Biochemist: The target is a Peptidase M15A C-terminal domain-containing protein from Bacillota, with this sequence: MALKNFTPDEFKCYCGCGLDVCEKLKGFAQNLRDYFGWPLVISSGARCPPVNRAEGGVPDSCHLTGEAFDGYFPGHMNEAVMQHMADFAVGQGIGVIRYPNQLFCHFQVYPRNSITY

The starting minibinder is: GIEVLAEDKARDTVTVRQDGRVAPVATSLLRDVLSLKPHKKRVARNVFRLFVQGEITEAEAKESVQLLRAAQ

The predicted pose of the binder on its target:
């Protein structure tokens, strides 16, 4: 399904293998974009094992199965916005990790917990 | 892609065309985008597109690209 504010390749593994983020998370990304009204940049989507290793990802990362993406709003990221993004994710059953020092949030299919890293 | 139409060396800017829109930009911003490793470069090109299309400011794009540089 085509997303209004994202290109098809934005969520895919950058190596070209075709590994992609699941439709639930793409839908969530569009919901997040619609709710905040700012451009959302996907800084990491699916990562196949070689890519995950190259990026320093943990061996059991949800990025490996297309069940996570990392994103941020250019020019708008601060503690209050990140908390609001996390609350929005939790309210939709989406797991979230906030990275305030790097100014992005990680979102995943499974609501493990809302934590700050 | 990104097409460079002109350079203004006195102001240290280039004029670029991307997806039908034309915008002046600091030469250093374009250089920073093009110098990133492949994964970060893809993200930076998307950030650059948002700037050229008028969705974010040049300052917001610069901040975003610097965060990507720091992460690689």
């Amino acid at each position: 399904m085509a997303l209004k504010n994202f290109t098809p390749d934005e969520f895919k593994c950058y190596c070209g293998c075709g590994l992609d983020v699941c439709e639930k998370l793409k839908g969530f990304a569009q919901n997040l974009r619609d709710y905040f009204g700012w451009p959302l940049v996907i800084s990491s989507g699916a990562r196949c094992p070689p890519v995950n290793r190259a990026e320093g990802g943990v061996p059991d990362s949800c990025h490996l199965t297309g069940e996570a993406f990392d994103g941020y709003f250019p020019g708008h990221m601060n503690e209050a916005v990140m908390q609001h993004m996390a609350d929005f994710a939790v309210g939709q059953g989406i797991g979230v990790i906030r990275y305030p020092n790097q100014l992005f949030c990680h979102f995943q299919v499974y609501p493990r917990n809302s934590i700050t890293y | 892609g990104i097409e460079v139409l002109a350079e203004d060396k006195a102001r240290d800017t280039v004029t670029v065309r991307q997806d039908g829109r034309v915008a002046p930009v600091a030469t250093s911003l374009l250089r920073d985008v093009l110098s990133l490793k492949p994964h970060k470069k893809r993200v930076a090109r998307n950030v650059f597109r948002l700037f050229v299309q008028g969705e974010i400011t040049e300052a917001e794009a610069k901040e975003s690209v610097q965060l990507l540089r720091a992460a690689q």

Structural biologist: Every structure and binding outcome here is a computed prediction, not a measurement.

Biochemist: The first round is R42S+N46K+I56F. Binder R42 hydrogen-bonds to the backbone of target D9 and K12 and rests against Y14. Binder N46 grazes target E10, and binder I56, in a loop, lies against target P39 and P74. How would this variant's predicted affinity compare?

Structural biologist: Its predicted affinity is far lower, so the start remains the working design. No reliable binding position emerges. Serine is probably too short to reach those backbone groups, though any of the substitutions could contribute.

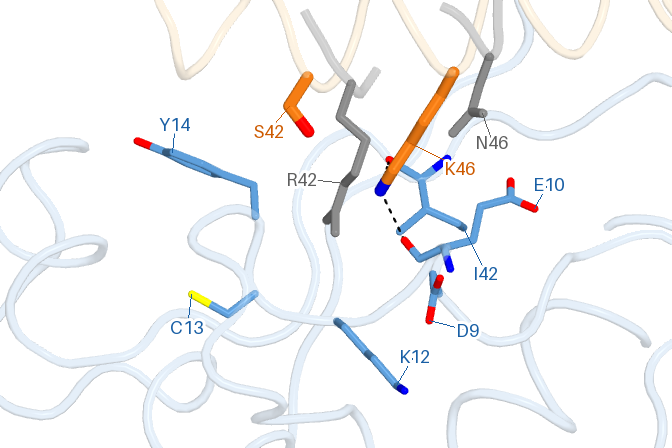
R42S and N46K beside target D9, E10, K12 and Y14, with old side chains gray, new ones orange and target residues blue. In every panel, a dashed line is a polar contact in that particular model; only those that persist from model to model count as bonds in the text.

Biochemist: In the binder's second helix, P38 leans on target Y14. In its third, E63 brushes target G75, and S64 touches and hydrogen-bonds to target Y72. Is weaker binding predicted for P38M+E63D+S64T?

Structural biologist: Yes, much weaker binding is predicted, with no trustworthy contacts to inspect. Even conservative changes may matter: aspartate shortens the reach, and branched threonine tends to sit less comfortably in helices.

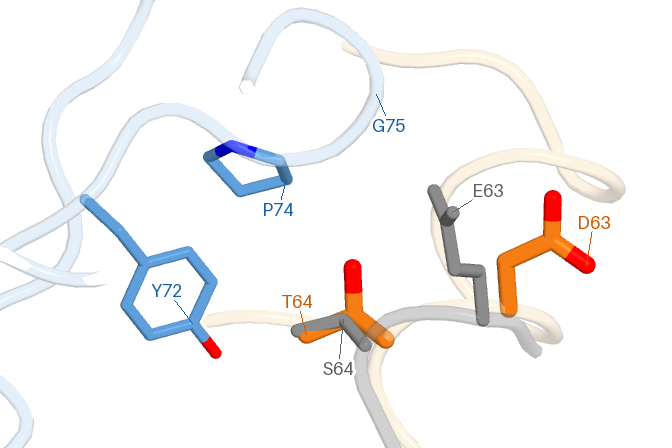
S64T and E63D near target Y72, P74 and G75.

Biochemist: P38N+K40Q+S64L changes the binder's contacts with target Y14 and Y72, along with K40, which forms a salt bridge to target E55. Is it expected to improve, impair or maintain binding?

Structural biologist: It is predicted to impair binding severely, and the binder's placement is uncertain. Glutamine lacks the charge for that salt bridge, and leucine has no hydroxyl for target Y72, so either loss might contribute.

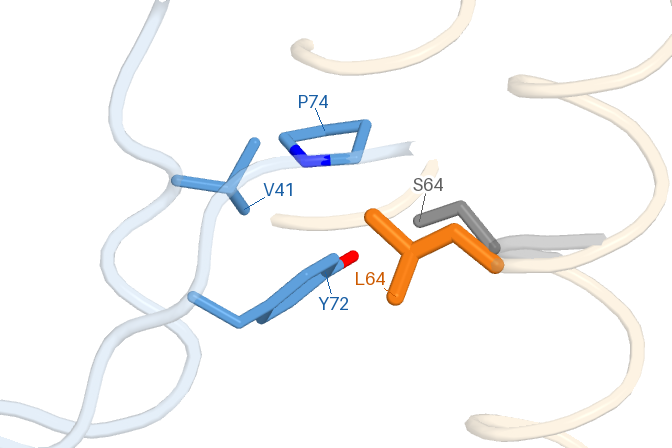
S64L, overlaid on the working design's pose, near target V41, Y72 and P74.

Biochemist: Imagine R42I+N46K+E63H, replacing the binder's backbone-binding arginine and its light contacts with target E10 and G75. How would modelled affinity compare?

Structural biologist: It is computed to be far lower, without a dependable complex. Isoleucine's side chain cannot donate hydrogen bonds, and any attraction between the new lysine and target E10 seems insufficient to compensate.

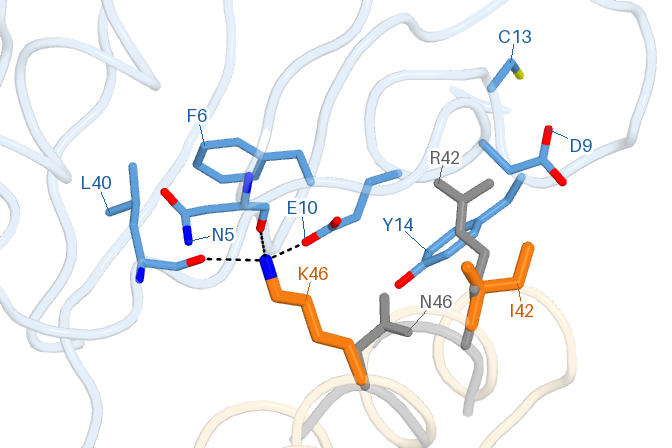
R42I and N46K with target D9, E10 and Y14.

Biochemist: Binder H39 lies against target Y14 and E55, and binder N46 grazes target E10. The binder's own E55, in a loop, skims target R33 and P39. Is H39Q+N46E+E55K predicted to bind less well?

Structural biologist: Yes, far weaker binding is expected, and the new contacts are unresolved. Repulsion is plausible, since the substitutions put an acid near target E10 and a positive charge near target R33.

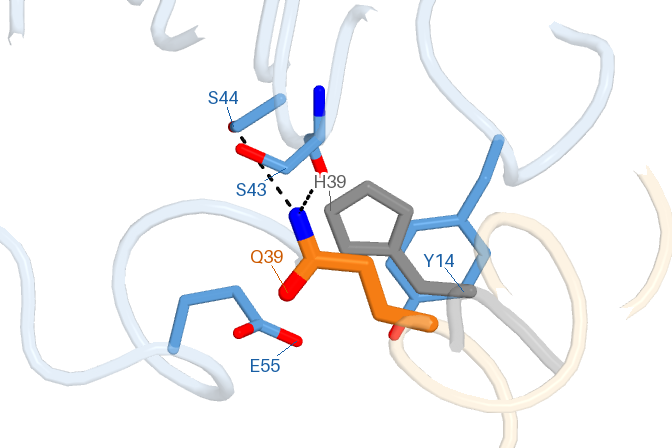
H39Q near target Y14, S43 and E55.

Biochemist: Estimate the effect of R42V+V47Y+S64P. Binder R42 and S64 make the hydrogen bonds described, and V47, in the second helix, meets target V41.

Structural biologist: It is predicted to impair binding badly, leaving no convincing arrangement. Both hydrogen-bonding side chains go, tyrosine may crowd target V41, and proline may distort the third helix.

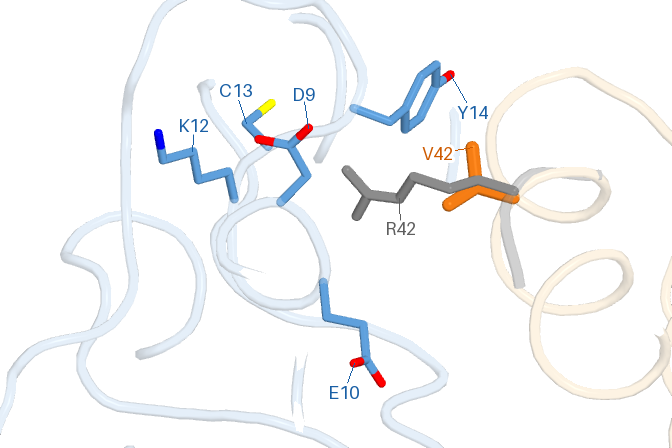
R42V, overlaid on the working design's pose, beside target D9, K12 and Y14.

Biochemist: Suppose the only difference is R42Q+S64E, so the binder residues facing the target's D9 and K12 backbone and its Y72 stay polar. Where would computed affinity stand?

Structural biologist: Far below the working design's in the prediction, with no settled placement. Polarity alone appears insufficient, so length or charge probably matters at one or both sites.

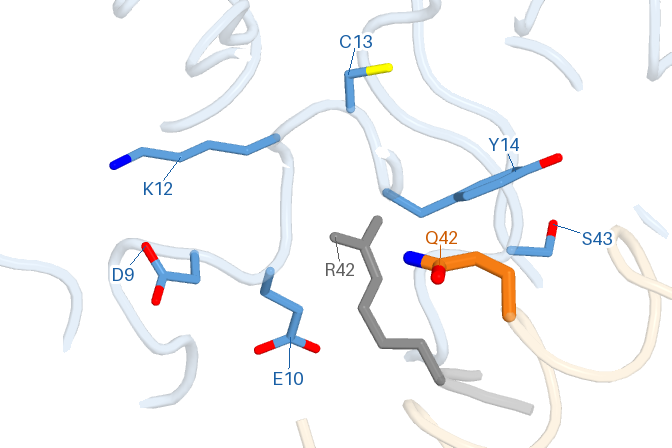
R42Q with target D9, E10, K12 and Y14.

Biochemist: P38S+R42D replaces two binder residues that rest on target Y14, including the arginine holding the target backbone. Is weaker binding expected?

Structural biologist: Yes, weaker binding is predicted, though the drop is smaller than in earlier rounds. Neither new residue keeps a consistent contact, but binder N46 gains a hydrogen bond to target E10, perhaps softening the loss. Removing the arginine therefore may not explain the earlier collapses by itself.

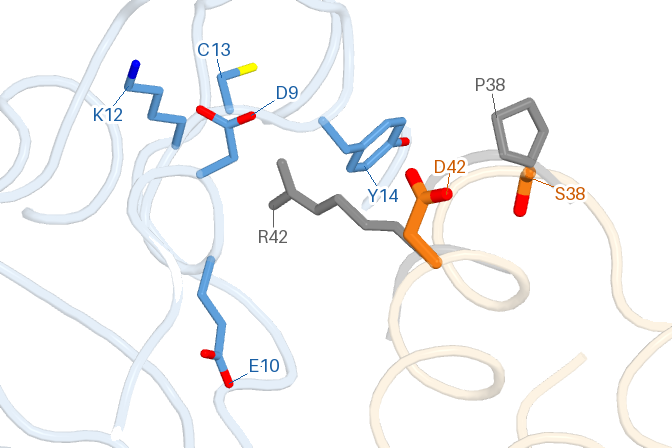
R42D and P38S near target D9, K12 and Y14.

Biochemist: Binder V43 sits against target S43, binder V47 against target V41, and binder I56 against target P39 and P74. What is your estimate for V43L+V47M+I56V?

Structural biologist: Modelled binding is sharply impaired, and no clear interface remains. All three stay hydrophobic, which suggests that shape matters: the longer residues may crowd the target, while the shorter one may leave a gap.

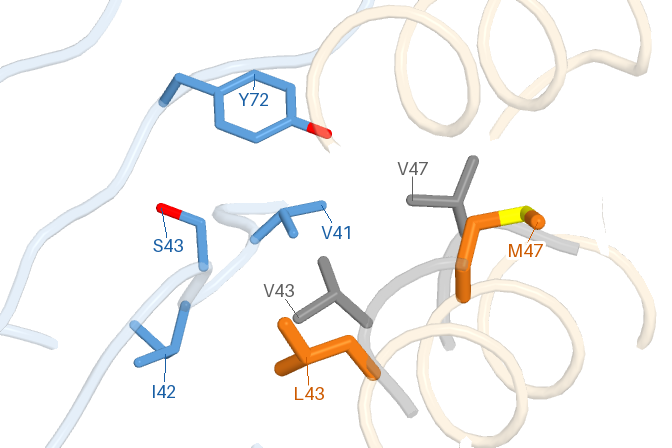
V43L and V47M with target V41, S43 and Y72.

Biochemist: Picture R42V+E60K+S64D. Besides the binder's two hydrogen-bonding positions, it changes E60, which lies along target P74 and G75 from the third helix. How would modelled affinity compare?

Structural biologist: Much lower affinity is predicted, with the binding geometry in doubt. Valine cannot replace the arginine's hydrogen bonds, but that cost can't be separated from the charge changes on the third helix.

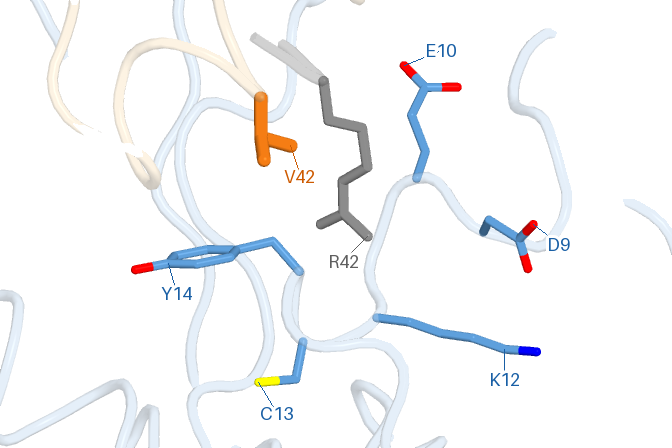
R42V near target D9, E10, K12 and Y14.

Biochemist: Would H39L+E60R+L68E be expected to bind less well? Binder H39 touches target Y14 and E55, binder E60 touches target P74 and G75, and binder L68 just reaches target Y72.

Structural biologist: Yes, far weaker binding is predicted. There are no reliable contacts to explain it, so the cause stays open. The working design is still the starting sequence.

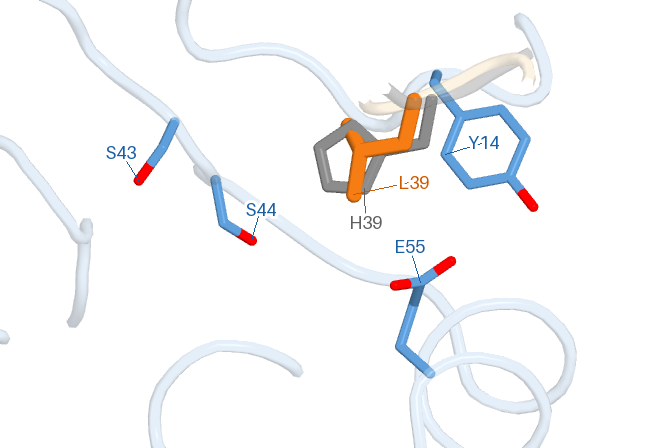
H39L beside target Y14, S43 and E55.

Biochemist: Estimate the effect of R42K+E60Q+K62Q. Binder R42 holds the backbone of target D9 and K12, binder E60 meets target P74 and G75, and binder K62, in the third helix, has no regular target partner.

Structural biologist: It is predicted to improve binding and becomes the working design. Binder K42 keeps the backbone bonds and the contact with target Y14, and binder Q60 sits as the glutamate did. Binder N46 now settles against target E10, and binder E63 hydrogen-bonds to the backbone of target G75. Lysine, like arginine, plausibly suits backbone carbonyls as a positively charged donor, but no single substitution can take the credit.

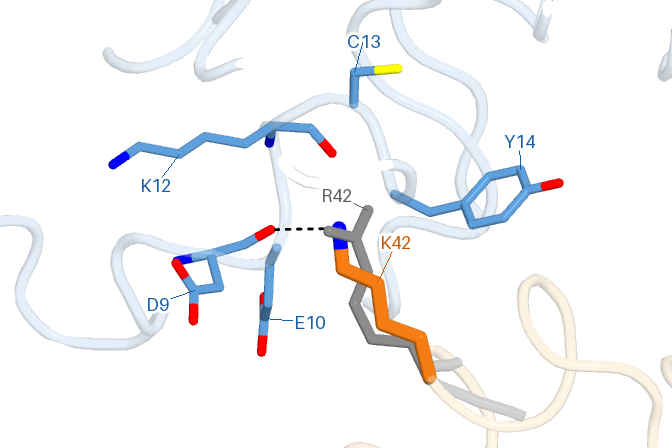
R42K with target D9, K12 and Y14.

Biochemist: Imagine that design with K42R+L50F. Binder K42 makes those backbone bonds, and L50, further along the second helix, rests on target P39. How would computed affinity compare?

Structural biologist: Predicted affinity is lower, so neither is kept. Arginine retains the backbone bonds and phenylalanine touches target V41 as well as P39, but binder E63 loses its bond to target G75. The larger ring may shift the binder, although the arginine could also be responsible.

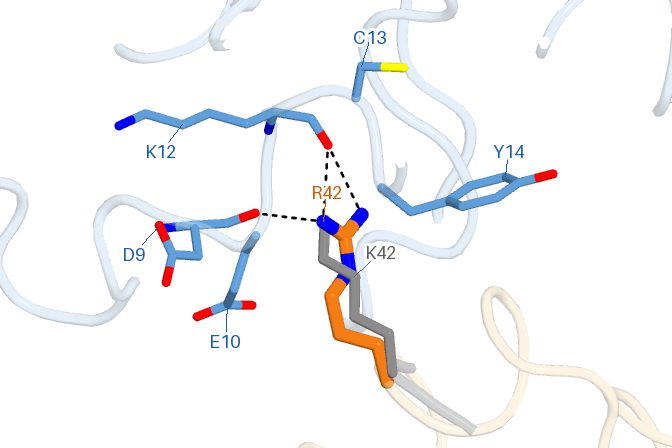
K42R beside target D9, K12 and Y14.

Biochemist: Binder V47 meets target V41, and binder E55 now forms a salt bridge with target R33. Is weaker binding expected from V47D+E55D?

Structural biologist: Yes, much weaker binding is predicted, with no credible placement, and the working design stands. Burying a charge against target V41 is probably costly, and the shorter acid may struggle to reach target R33.

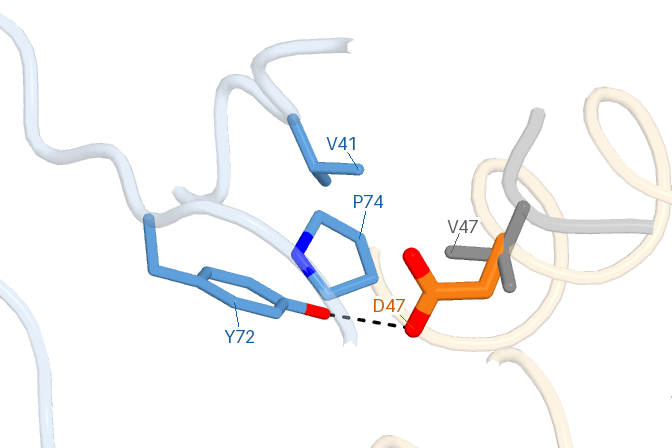
V47D near target V41, Y72 and P74.

Biochemist: Binder P38 now only grazes target Y14. Binder H39 touches target Y14 and E55, hydrogen-bonding to that glutamate and to the backbone of target S43. Is P38K+H39G predicted to improve, impair or maintain binding?

Structural biologist: It improves predicted binding, and both substitutions are carried forward. Binder K38 lies against target Y14, while glycine gives up the histidine's bonds and merely brushes that ring. Lysine's long chain may cover the tyrosine better than proline does, but the contacts don't explain why losing the histidine is tolerated.

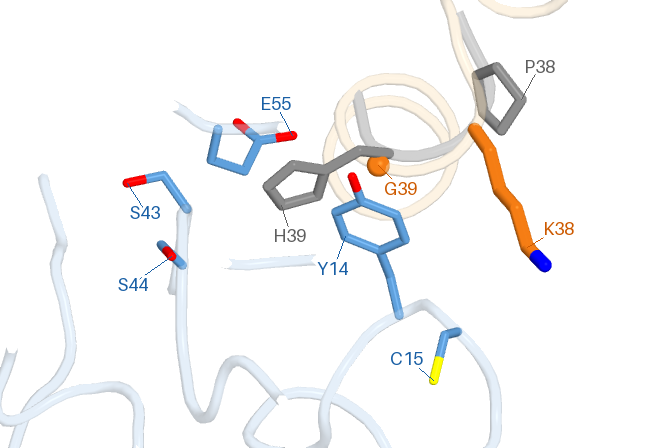
H39G and P38K with target Y14, S43 and E55.

Biochemist: Consider T13I+R17E+V25A, in the binder's second and third strands, where none of the old residues has a lasting target contact. How would predicted affinity compare?

Structural biologist: Computed affinity is higher, making this the working design. The new residues make no lasting target contact either, so the interface offers no explanation. An effect on the binder's own fold is possible.

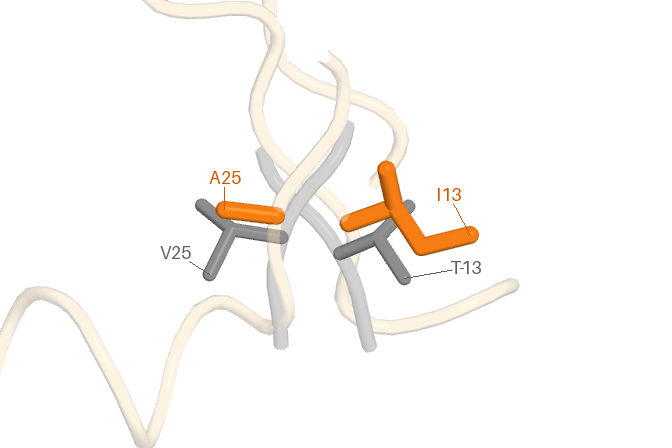
T13I and V25A, with no target residue close enough to show.

Biochemist: Binder G39 brushes target Y14, binder Q60 lies on target P74 and G75, and binder S64 hydrogen-bonds to target Y72. Is G39W+Q60L+S64F predicted to bind less well?

Structural biologist: Yes, far weaker binding is expected, without a well-defined complex, so it is not kept. The hydroxyl that bonds to target Y72 is gone, and the large rings may not fit.

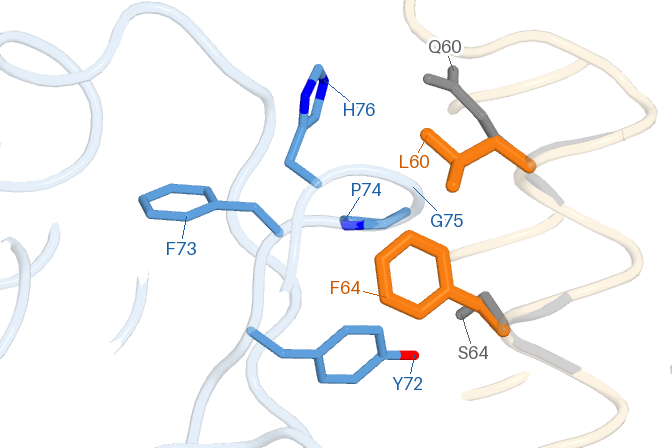
Q60L and S64F, overlaid on the working design's pose, near target Y72, P74 and G75.

Biochemist: Which design comes out best overall?

Structural biologist: The one carrying T13I+R17E+V25A+P38K+H39G+R42K+E60Q+K62Q. It is predicted to bind far better than the start, with a confidently modelled interface. Its sequence is: GIEVLAEDKARDIVTVEQDGRVAPAATSLLRDVLSLKKGKKKVARNVFRLFVQGEITEAQAQESVQLLRAAQ

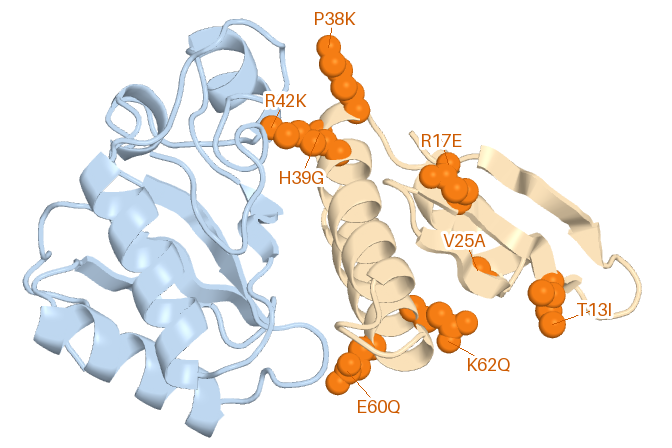
The whole final complex, with the target pale blue, the binder pale orange and side chains that differ from the start as orange spheres.

Biochemist: What does this target want from a binder?

Structural biologist: The predictions favor two helices and their connecting loop, with closely fitted hydrophobic contacts among polar ones. On the binder's second helix, they favor a long, positive donor at 42 for the backbone of target D9 and K12, with lysine in the best design. Binder K38 and K42 cover target Y14, and neutral N46 meets target E10. Salt bridges join binder K40 to target E55, binder R49 to target E10, and binder E55 to target R33.

They also favor modest aliphatic side chains: binder V43, V47, L50, I56 and L67 meet target S43, V41, P39, the P39 and P74 pair, and L103, respectively. On the third helix, Q60 lies along target P74 and G75, E63 bonds to the backbone of target G75, and small, polar S64 bonds to target Y72.

The substitutions always come in groups, so the warnings are tentative. Every variant that replaces binder S64 or V47, or puts a charge at 46, fares far worse, and every one without a positive residue at 42 loses ground. The predictions also argue against enlarging the aliphatic contacts or disrupting the salt bridges, while leaving room for change at binder positions 38 and 39 and in the strands away from the target.